The starting design is a 68-residue minibinder with four helices, modelled against a carboxymuconolactone decarboxylase family protein from a Chloroflexota bacterium. Every structure and binding outcome here is computed rather than measured.

Target sequence: MFIVTDYHNSDRYQQGVELMESISMNPAGMDAIAAANGEVGPDVARMLAEFCFGDVWTHGPLDLRTKRVITLATISALGRERQLRGHIAGALAQGFTREEVQSIFIHQFAYGGFPMGLSGLQVAQEVFAELDAQDAE

Starting binder: GKTAGEIIDAAPPEDVERVGFSDLIRLARELAKYGHTPELKQESRDAFAAVQRRLSPAEFHDLASQFV

The predicted pose of the binder on its target:
Amino acid sequence: MFIVTDYHNSDRYQQGVELMESISMNPAGMDAIAAANGEVGPDVARMLAEFCFGDVWTHGPLDLRTKRVITLATISALGRERQLRGHIAGALAQGFTREEVQSIFIHQFAYGGFPMGLSGLQVAQEVFAELDAQDAE
Amino acid sequence: GKTAGEIIDAAPPEDVERVGFSDLIRLARELAKYGHTPELKQESRDAFAAVQRRLSPAEFHDLASQFV
């Protein structure tokens, strides 16, 4: 039995939206994920908002900035370079410096290996180049 | 100037993914600077709709996944 629900109406969903907004992420991305995944899309968007952003990102005592560092390090270490592009851009928009982002990947040399850290640095350079192109326009 | 949706709709077919990514990260910078105003919320929805119209389903999924 399928019940089509408005996933935007739950209090938990809105708590996830508020978390995303507080770290300069775009909640419209969850609607895009819903649209991209057919019939399960609303469930995926609800799980992202409620569990990932509402429960995990809000779990103390680490602050949101520290959780951004953990997120960048984790998705880079797992080789999720596509997601890394967007998360690097989001961190910079929230006020991370380029050097702070690079320092995360440099730290990984010691614990994850030099090639992994270089891959993170390469993705960061691609995002920096895009921002530079925007600023030159 | 032009909104992200207008820029994406005008892009040559081979550039849509790159232009879409570029405009979505520009919107992230604007959201950080100005907050989630009704105007920026609408521009964000329009930008994702524009890339959805122009990209294959697989390309759209890939791009959307970068922003969650």

The binder's second helix lies along target A89, A93 and L131, with binder R29 forming a salt bridge to target D135. The third helix sets F48 against target A28, G29 and A32, and its S44 hydrogen-bonds to target N26. The fourth helix covers target A32, I33 and A36 and pairs its D62 with target R82. Each mutant is made from, and compared with, the best design so far, called the incumbent. Swaps always refer to the binder.

Would the binder bind better or worse after R26E/F60Y?

Prediction: Far worse, so the starting design stays. Binder R26 only grazes target Q134, while binder F60 rests on target A32 and A36. Tyrosine's hydroxyl may be unwelcome against those nonpolar alanines, but the mutant has no reliable modelled placement, so the cause stays open.

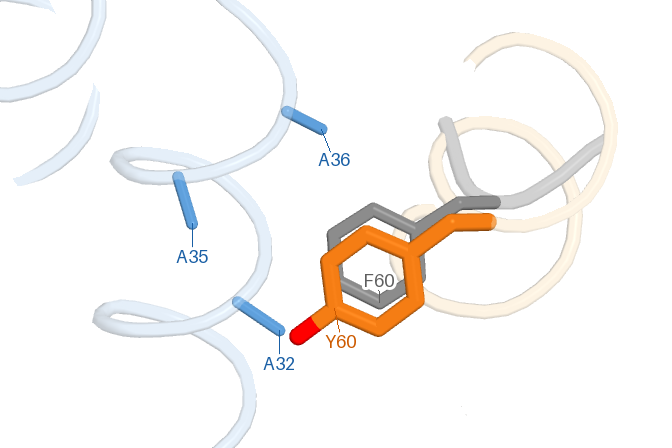
F60Y beside target A32, A35 and A36, with the old side chain gray, the new one orange and target residues blue. Dashes in these pictures mark polar contacts in a single prediction; the discussion ignores those that don't recur across predictions.

Would you expect A28M/Q66M to loosen the binder's hold?

Prediction: No, it tightens it, and this mutant becomes the incumbent. Binder A28 hardly reaches the target, whereas the longer methionine packs against target A89. At binder position 66, methionine keeps the contact with target R82 but gives up a hydrogen bond to R85. Elsewhere, binder V68 gains a backbone hydrogen bond to target H87, and binder E17 loses its salt bridges. Added nonpolar packing may outweigh the polar losses, though neither swap can be credited alone.

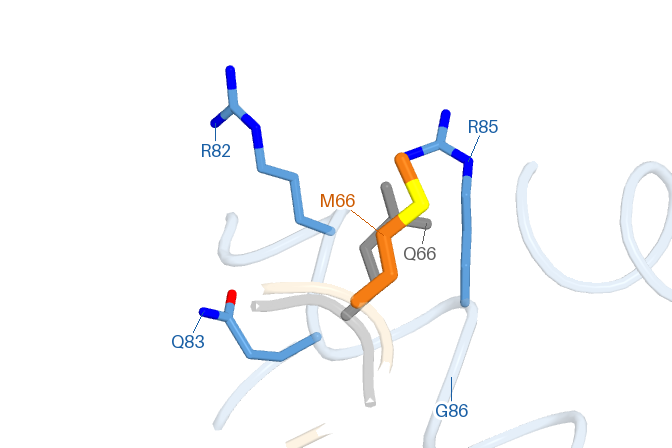
Q66M among target R82, Q83, R85 and G86.

Is binding gained or reduced with S22K/A32F?

Prediction: Greatly reduced. Binder position 22 trades its hydrogen bond to target E130 for packing there and a salt bridge to E137. Phenylalanine at binder position 32 spreads from target A93 onto S24 and Q94. The extra contacts don't explain the drop, but the ring may crowd a spot suited to alanine.

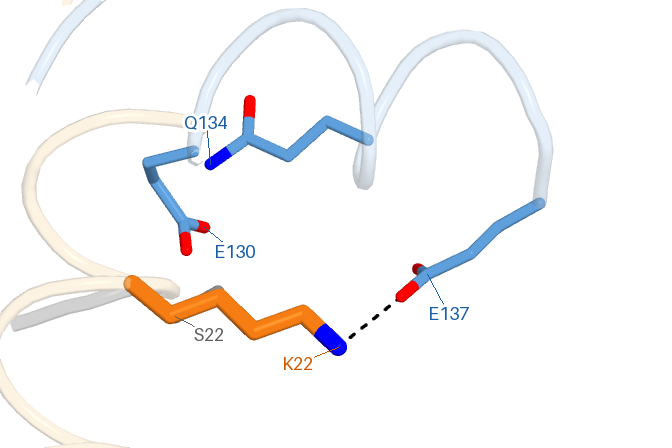
S22K with target E130, Q134 and E137.

True or false: K41R/F48Q would outperform the incumbent in binding the target.

Prediction: False, it would underperform badly. Arginine turns a glancing contact with target E21 into a salt bridge, but glutamine loses the phenylalanine's packing against target A28 and G29, keeping only A32. Such small residues leave a shallow surface that a flat aromatic ring probably covers better than a flexible polar chain.

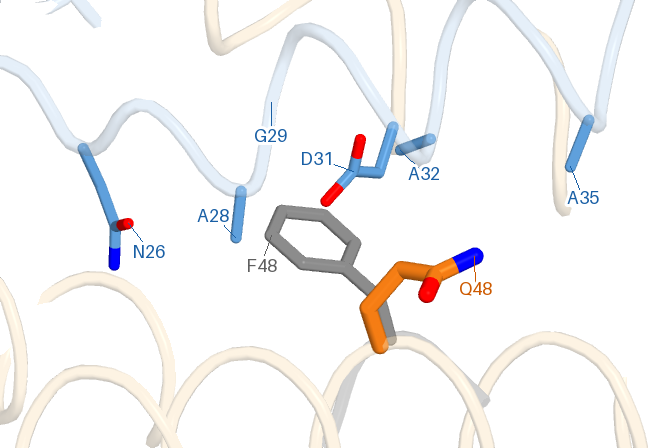
F48Q over target A28, G29, A32 and their neighbors.

True or false: with R29Y/A32I, the binder no longer binds as well as the incumbent.

Prediction: True, it binds much less well. Tyrosine lies against target L92, A93 and L131, but the arginine's hydrogen bond to target Q134 and salt bridge to D135 are gone. Isoleucine adds contact with target S24. Lost polar pairing, extra bulk at binder position 32, or both could be responsible.

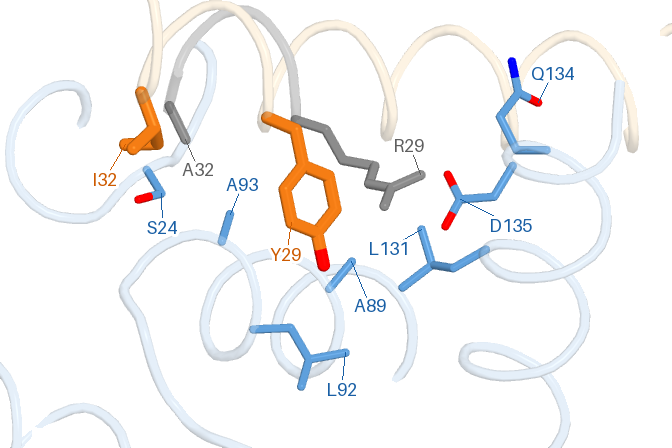
R29Y/A32I near target S24, L92, A93, L131, Q134 and D135.

Would the binder bind better or worse after A64V/M66Q?

Prediction: Neither, it should be similar, and the incumbent stays. Valine touches target A32 and I33 just as alanine does. The restored glutamine still meets target R82, and its backbone hydrogen-bonds to that of target G86. The tie hints that A28M drives the earlier gain, although A64V could be masking a cost.

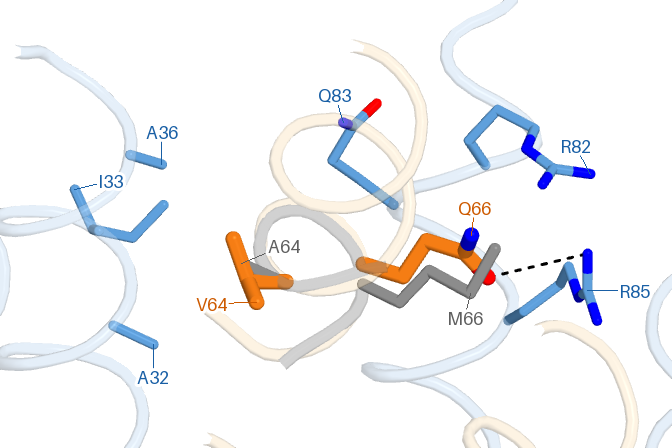
A64V/M66Q with target A32, I33, A36, R82, Q83 and R85.

Would you expect F48N/D62Q to loosen the binder's hold?

Prediction: Yes, it loosens sharply. Asparagine replaces the ring's broad packing with a hydrogen bond to the backbone of target A28. Glutamine hydrogen-bonds to target R82 but, being neutral, cannot keep the salt bridge. The new hydrogen bonds seem poor compensation for the lost packing and charge pairing.

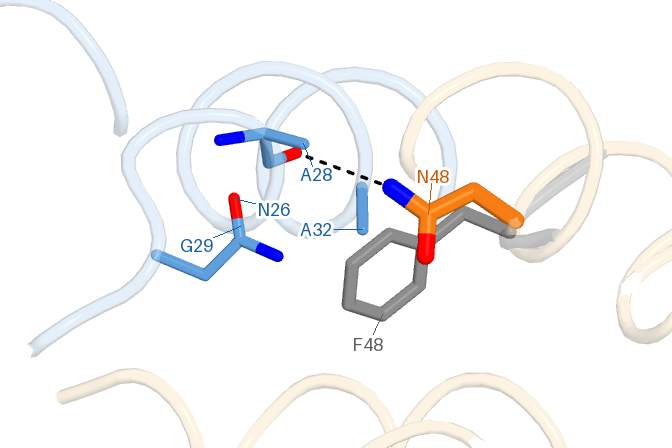
F48N beside target N26, A28, G29 and A32.

Is binding gained or reduced with D62W/S65T?

Prediction: Reduced, by a wide margin. Tryptophan leans on target R82 without the aspartate's salt bridge, and threonine firms up a faint contact with target I33. Binder F48 is intact this time, which strengthens the suspicion that the charge at binder position 62 matters.

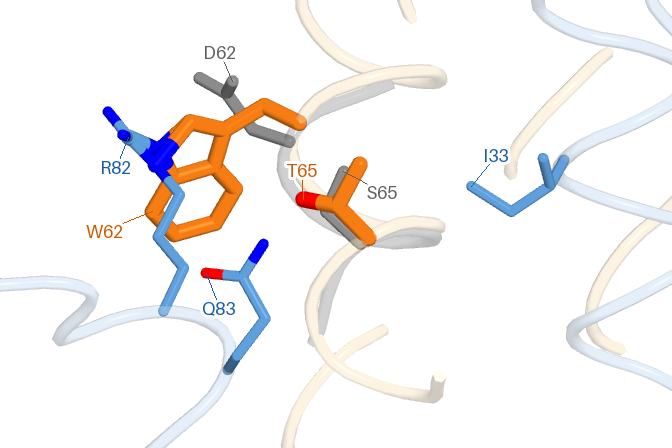
D62W/S65T with target I33, R82 and Q83.

True or false: F48K/S65T would outperform the incumbent.

Prediction: False, it would fall far short. No dependable bound arrangement emerges, so there are no new contacts to read. Placing charged lysine where phenylalanine covers target A28, G29 and A32 is plausibly costly, though S65T has now appeared in two poor mutants and cannot be cleared.

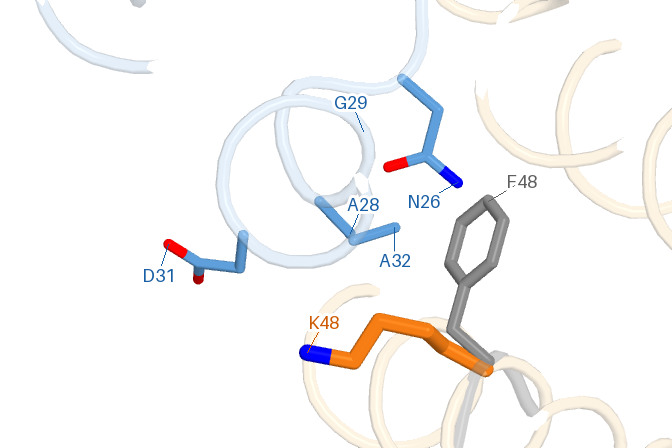
F48K near target N26, A28, G29, D31 and A32.

True or false: with M28N/R29M, the binder no longer binds as well as the incumbent.

Prediction: True, it binds far less well. Asparagine at binder position 28 loses target A89 and only brushes nearby residues. Methionine at binder position 29 settles against target L92, A93 and L131 but, like tyrosine, forfeits the links to Q134 and D135. Each position seems to prefer its previous chemistry, nonpolar at 28 and charged at 29.

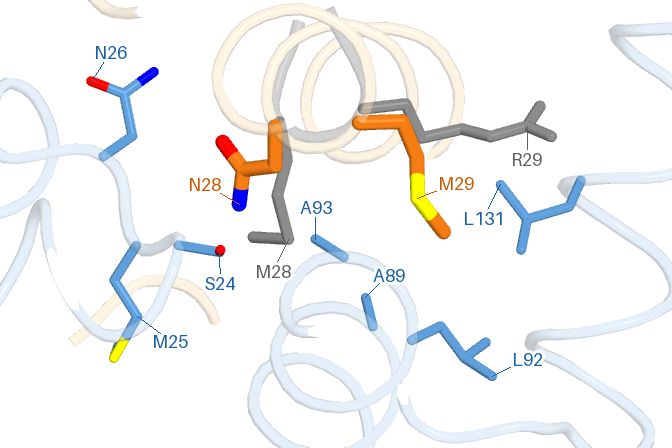
M28N/R29M among target S24, N26, A89, L92, A93 and L131.

Would the binder bind better or worse after R29V/V68Y?

Prediction: Much worse. Valine at binder position 29 loses all of the arginine's partners and just skims target A93. At the binder's tip, tyrosine retains target M30, I33 and L48 but loses G29 and the backbone hydrogen bond to H87. The larger ring may keep the chain end from seating as before.

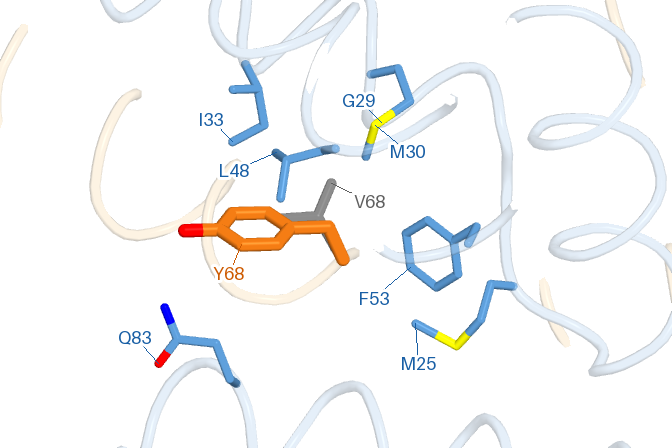
V68Y surrounded by target G29, M30, I33, L48 and F53.

Would you expect H61F/M66S to loosen the binder's hold?

Prediction: No, the hold is about unchanged, so neither swap is kept. Phenylalanine gives up the histidine's hydrogen bond to target N37 but adds packing against I33. Serine hydrogen-bonds to target R85 and the backbone of R82. Either both positions are tolerant, or a gain at one offsets a loss at the other.

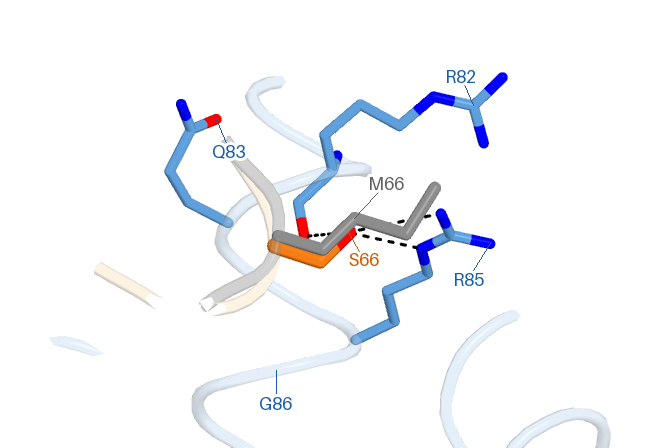
M66S with target R82, Q83, R85 and G86.

Is binding gained or reduced with M28E/H36Y?

Prediction: Reduced. Glutamate leaves target A89 for M25 and N26, hydrogen-bonding to the latter's backbone. Tyrosine keeps the histidine's contacts with target E21 and P27 and adds hydrogen bonds to target N26 and the A28 backbone. Putting a charge in methionine's place may cost more than these bonds return.

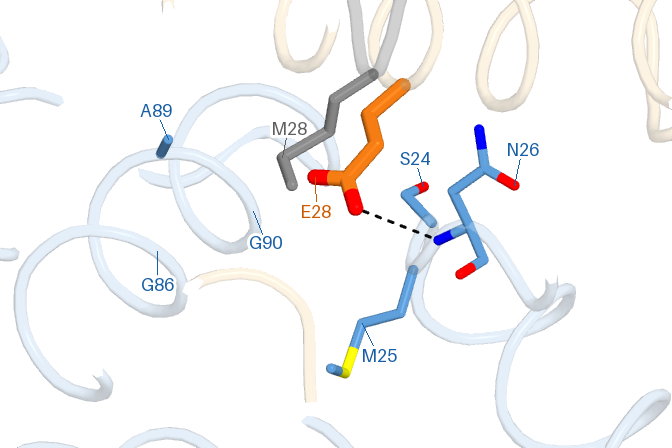
M28E amid target S24, M25, N26, G86, A89 and G90.

True or false: I25L/R29M would outperform the incumbent.

Prediction: False, it would underperform. Leucine sits more firmly on target A89, E130 and L131 than isoleucine does. Methionine again exchanges the polar links to target Q134 and D135 for nonpolar contact, and that exchange is the likelier liability, since every mutant lacking binder R29 has fared poorly.

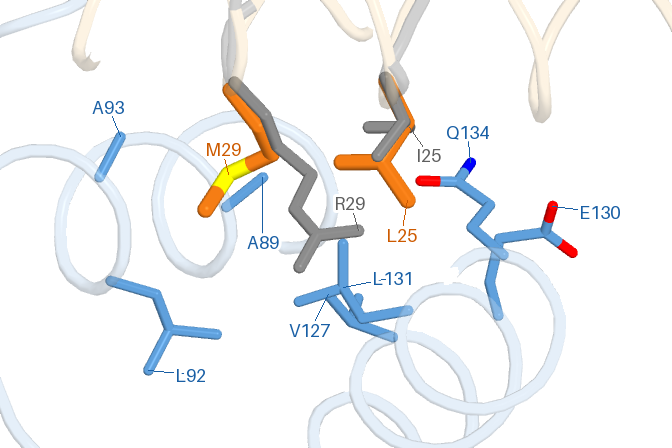
I25L/R29M against target A89, L92, A93, E130, L131 and Q134.

True or false: with K41T/D62L, the binder no longer binds as well as the incumbent.

Prediction: True, and the loss is large. Threonine drops the lysine's already faint contact with target E21. Leucine, roughly aspartate's shape without its charge, still touches target R82 but forms no salt bridge. Contact alone appears insufficient at this arginine.

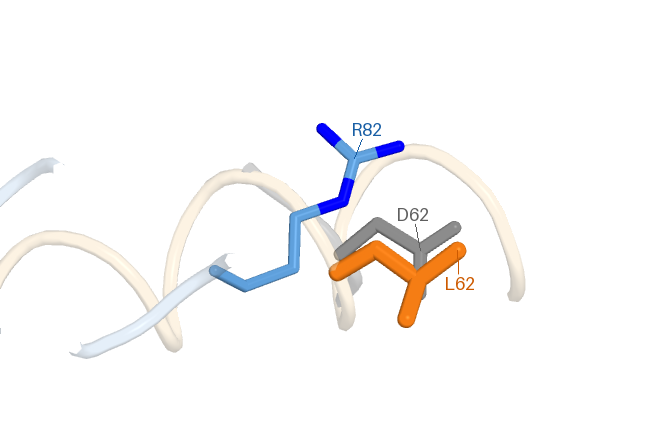
D62L next to target R82.

Would the binder bind better or worse after I25Y/H61L?

Prediction: Far worse. Tyrosine presses on target A89, E130 and L131, while leucine contacts target I33 and A36 without bonding to N37. The mutant carrying H61F also loses that bond and ties, so suspicion leans toward the tyrosine. Its bulk may shift the binder, which would fit the loss of the distant bond between binder V68 and target H87.

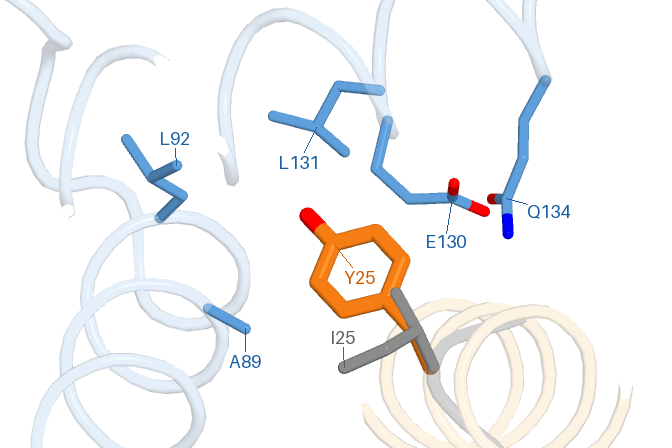
I25Y beside target A89, L92, E130, L131 and Q134.

Would you expect M28H/S65L to loosen the binder's hold?

Prediction: Yes, it loosens greatly. Histidine keeps target A89, adds S24, M25 and G90, and hydrogen-bonds to the S24 backbone. Leucine reaches target R82, whereas serine only grazes I33 and Q83. These richer contacts don't explain the result, though burying a polar ring could carry a cost.

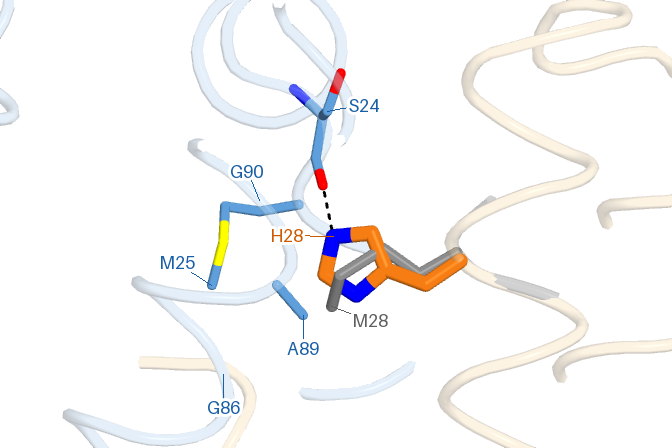
M28H among target S24, M25, G86, A89 and G90.

Is binding gained or reduced with G5A/H36Y?

Prediction: Gained, and both swaps join the incumbent. Tyrosine preserves the packing against target E21 and P27 and adds a hydrogen bond to the backbone of target A28. Binder position 5 makes no lasting target contact either way, but alanine favors helices more than glycine and may steady the first helix. Either swap could contribute, and the result suggests that M28E is the burden in M28E/H36Y.

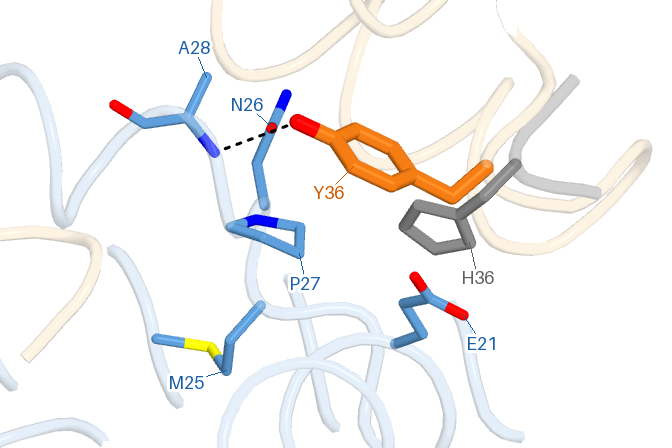
H36Y with target E21, M25, N26, P27 and A28.

True or false: Y36F/S44D would outperform the incumbent.

Prediction: False, it would do far worse. The mutant cannot be placed on the target with confidence, so any explanation is tentative. Phenylalanine lacks the hydroxyl that presumably bonds to target A28, and aspartate brings a charge to where binder S44 hydrogen-bonds to target N26. Both could disturb the same short stretch of target.

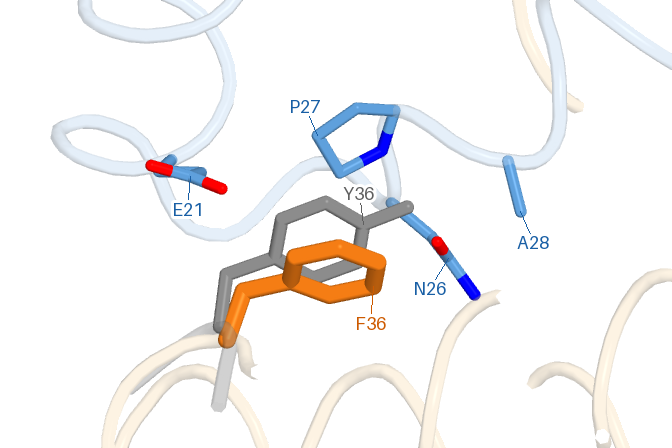
Y36F near target E21, N26, P27 and A28.

The best design overall carries G5A/A28M/H36Y/Q66M. It is predicted to bind far better than the start, with a confidently modelled interface.

Final binder: GKTAAEIIDAAPPEDVERVGFSDLIRLMRELAKYGYTPELKQESRDAFAAVQRRLSPAEFHDLASMFV

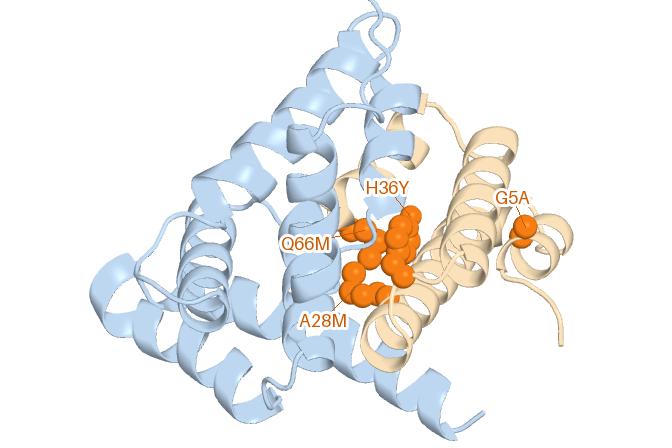
The final complex, with the target pale blue, the binder pale orange and the side chains that differ from the start as orange spheres.

So what does this target want? Because the swaps come in pairs, preferences at single positions are inferences. The predictions favor nonpolar cover for the target's small residues: binder F48 over target A28, G29 and A32, binder F60 over target A32, A35 and A36, and binder M28 against target G86 and A89. They also favor matched charges, with binder R29 facing target D135 and binder D62 facing target R82. Neutral hydrogen-bonding side chains appear to suit the stretch from target N26 to A28, which binder S44 and Y36 engage.

Binder positions 61, 64 and 66 look the most adaptable, since each changes in a mutant with similar predicted binding. Elsewhere, the predictions favor keeping binder A32 and V68 compact, and avoiding polar replacements at 28 and 48, a large ring at 25, and any loss of charge at 29 or 62, even when the replacement touches more of the target.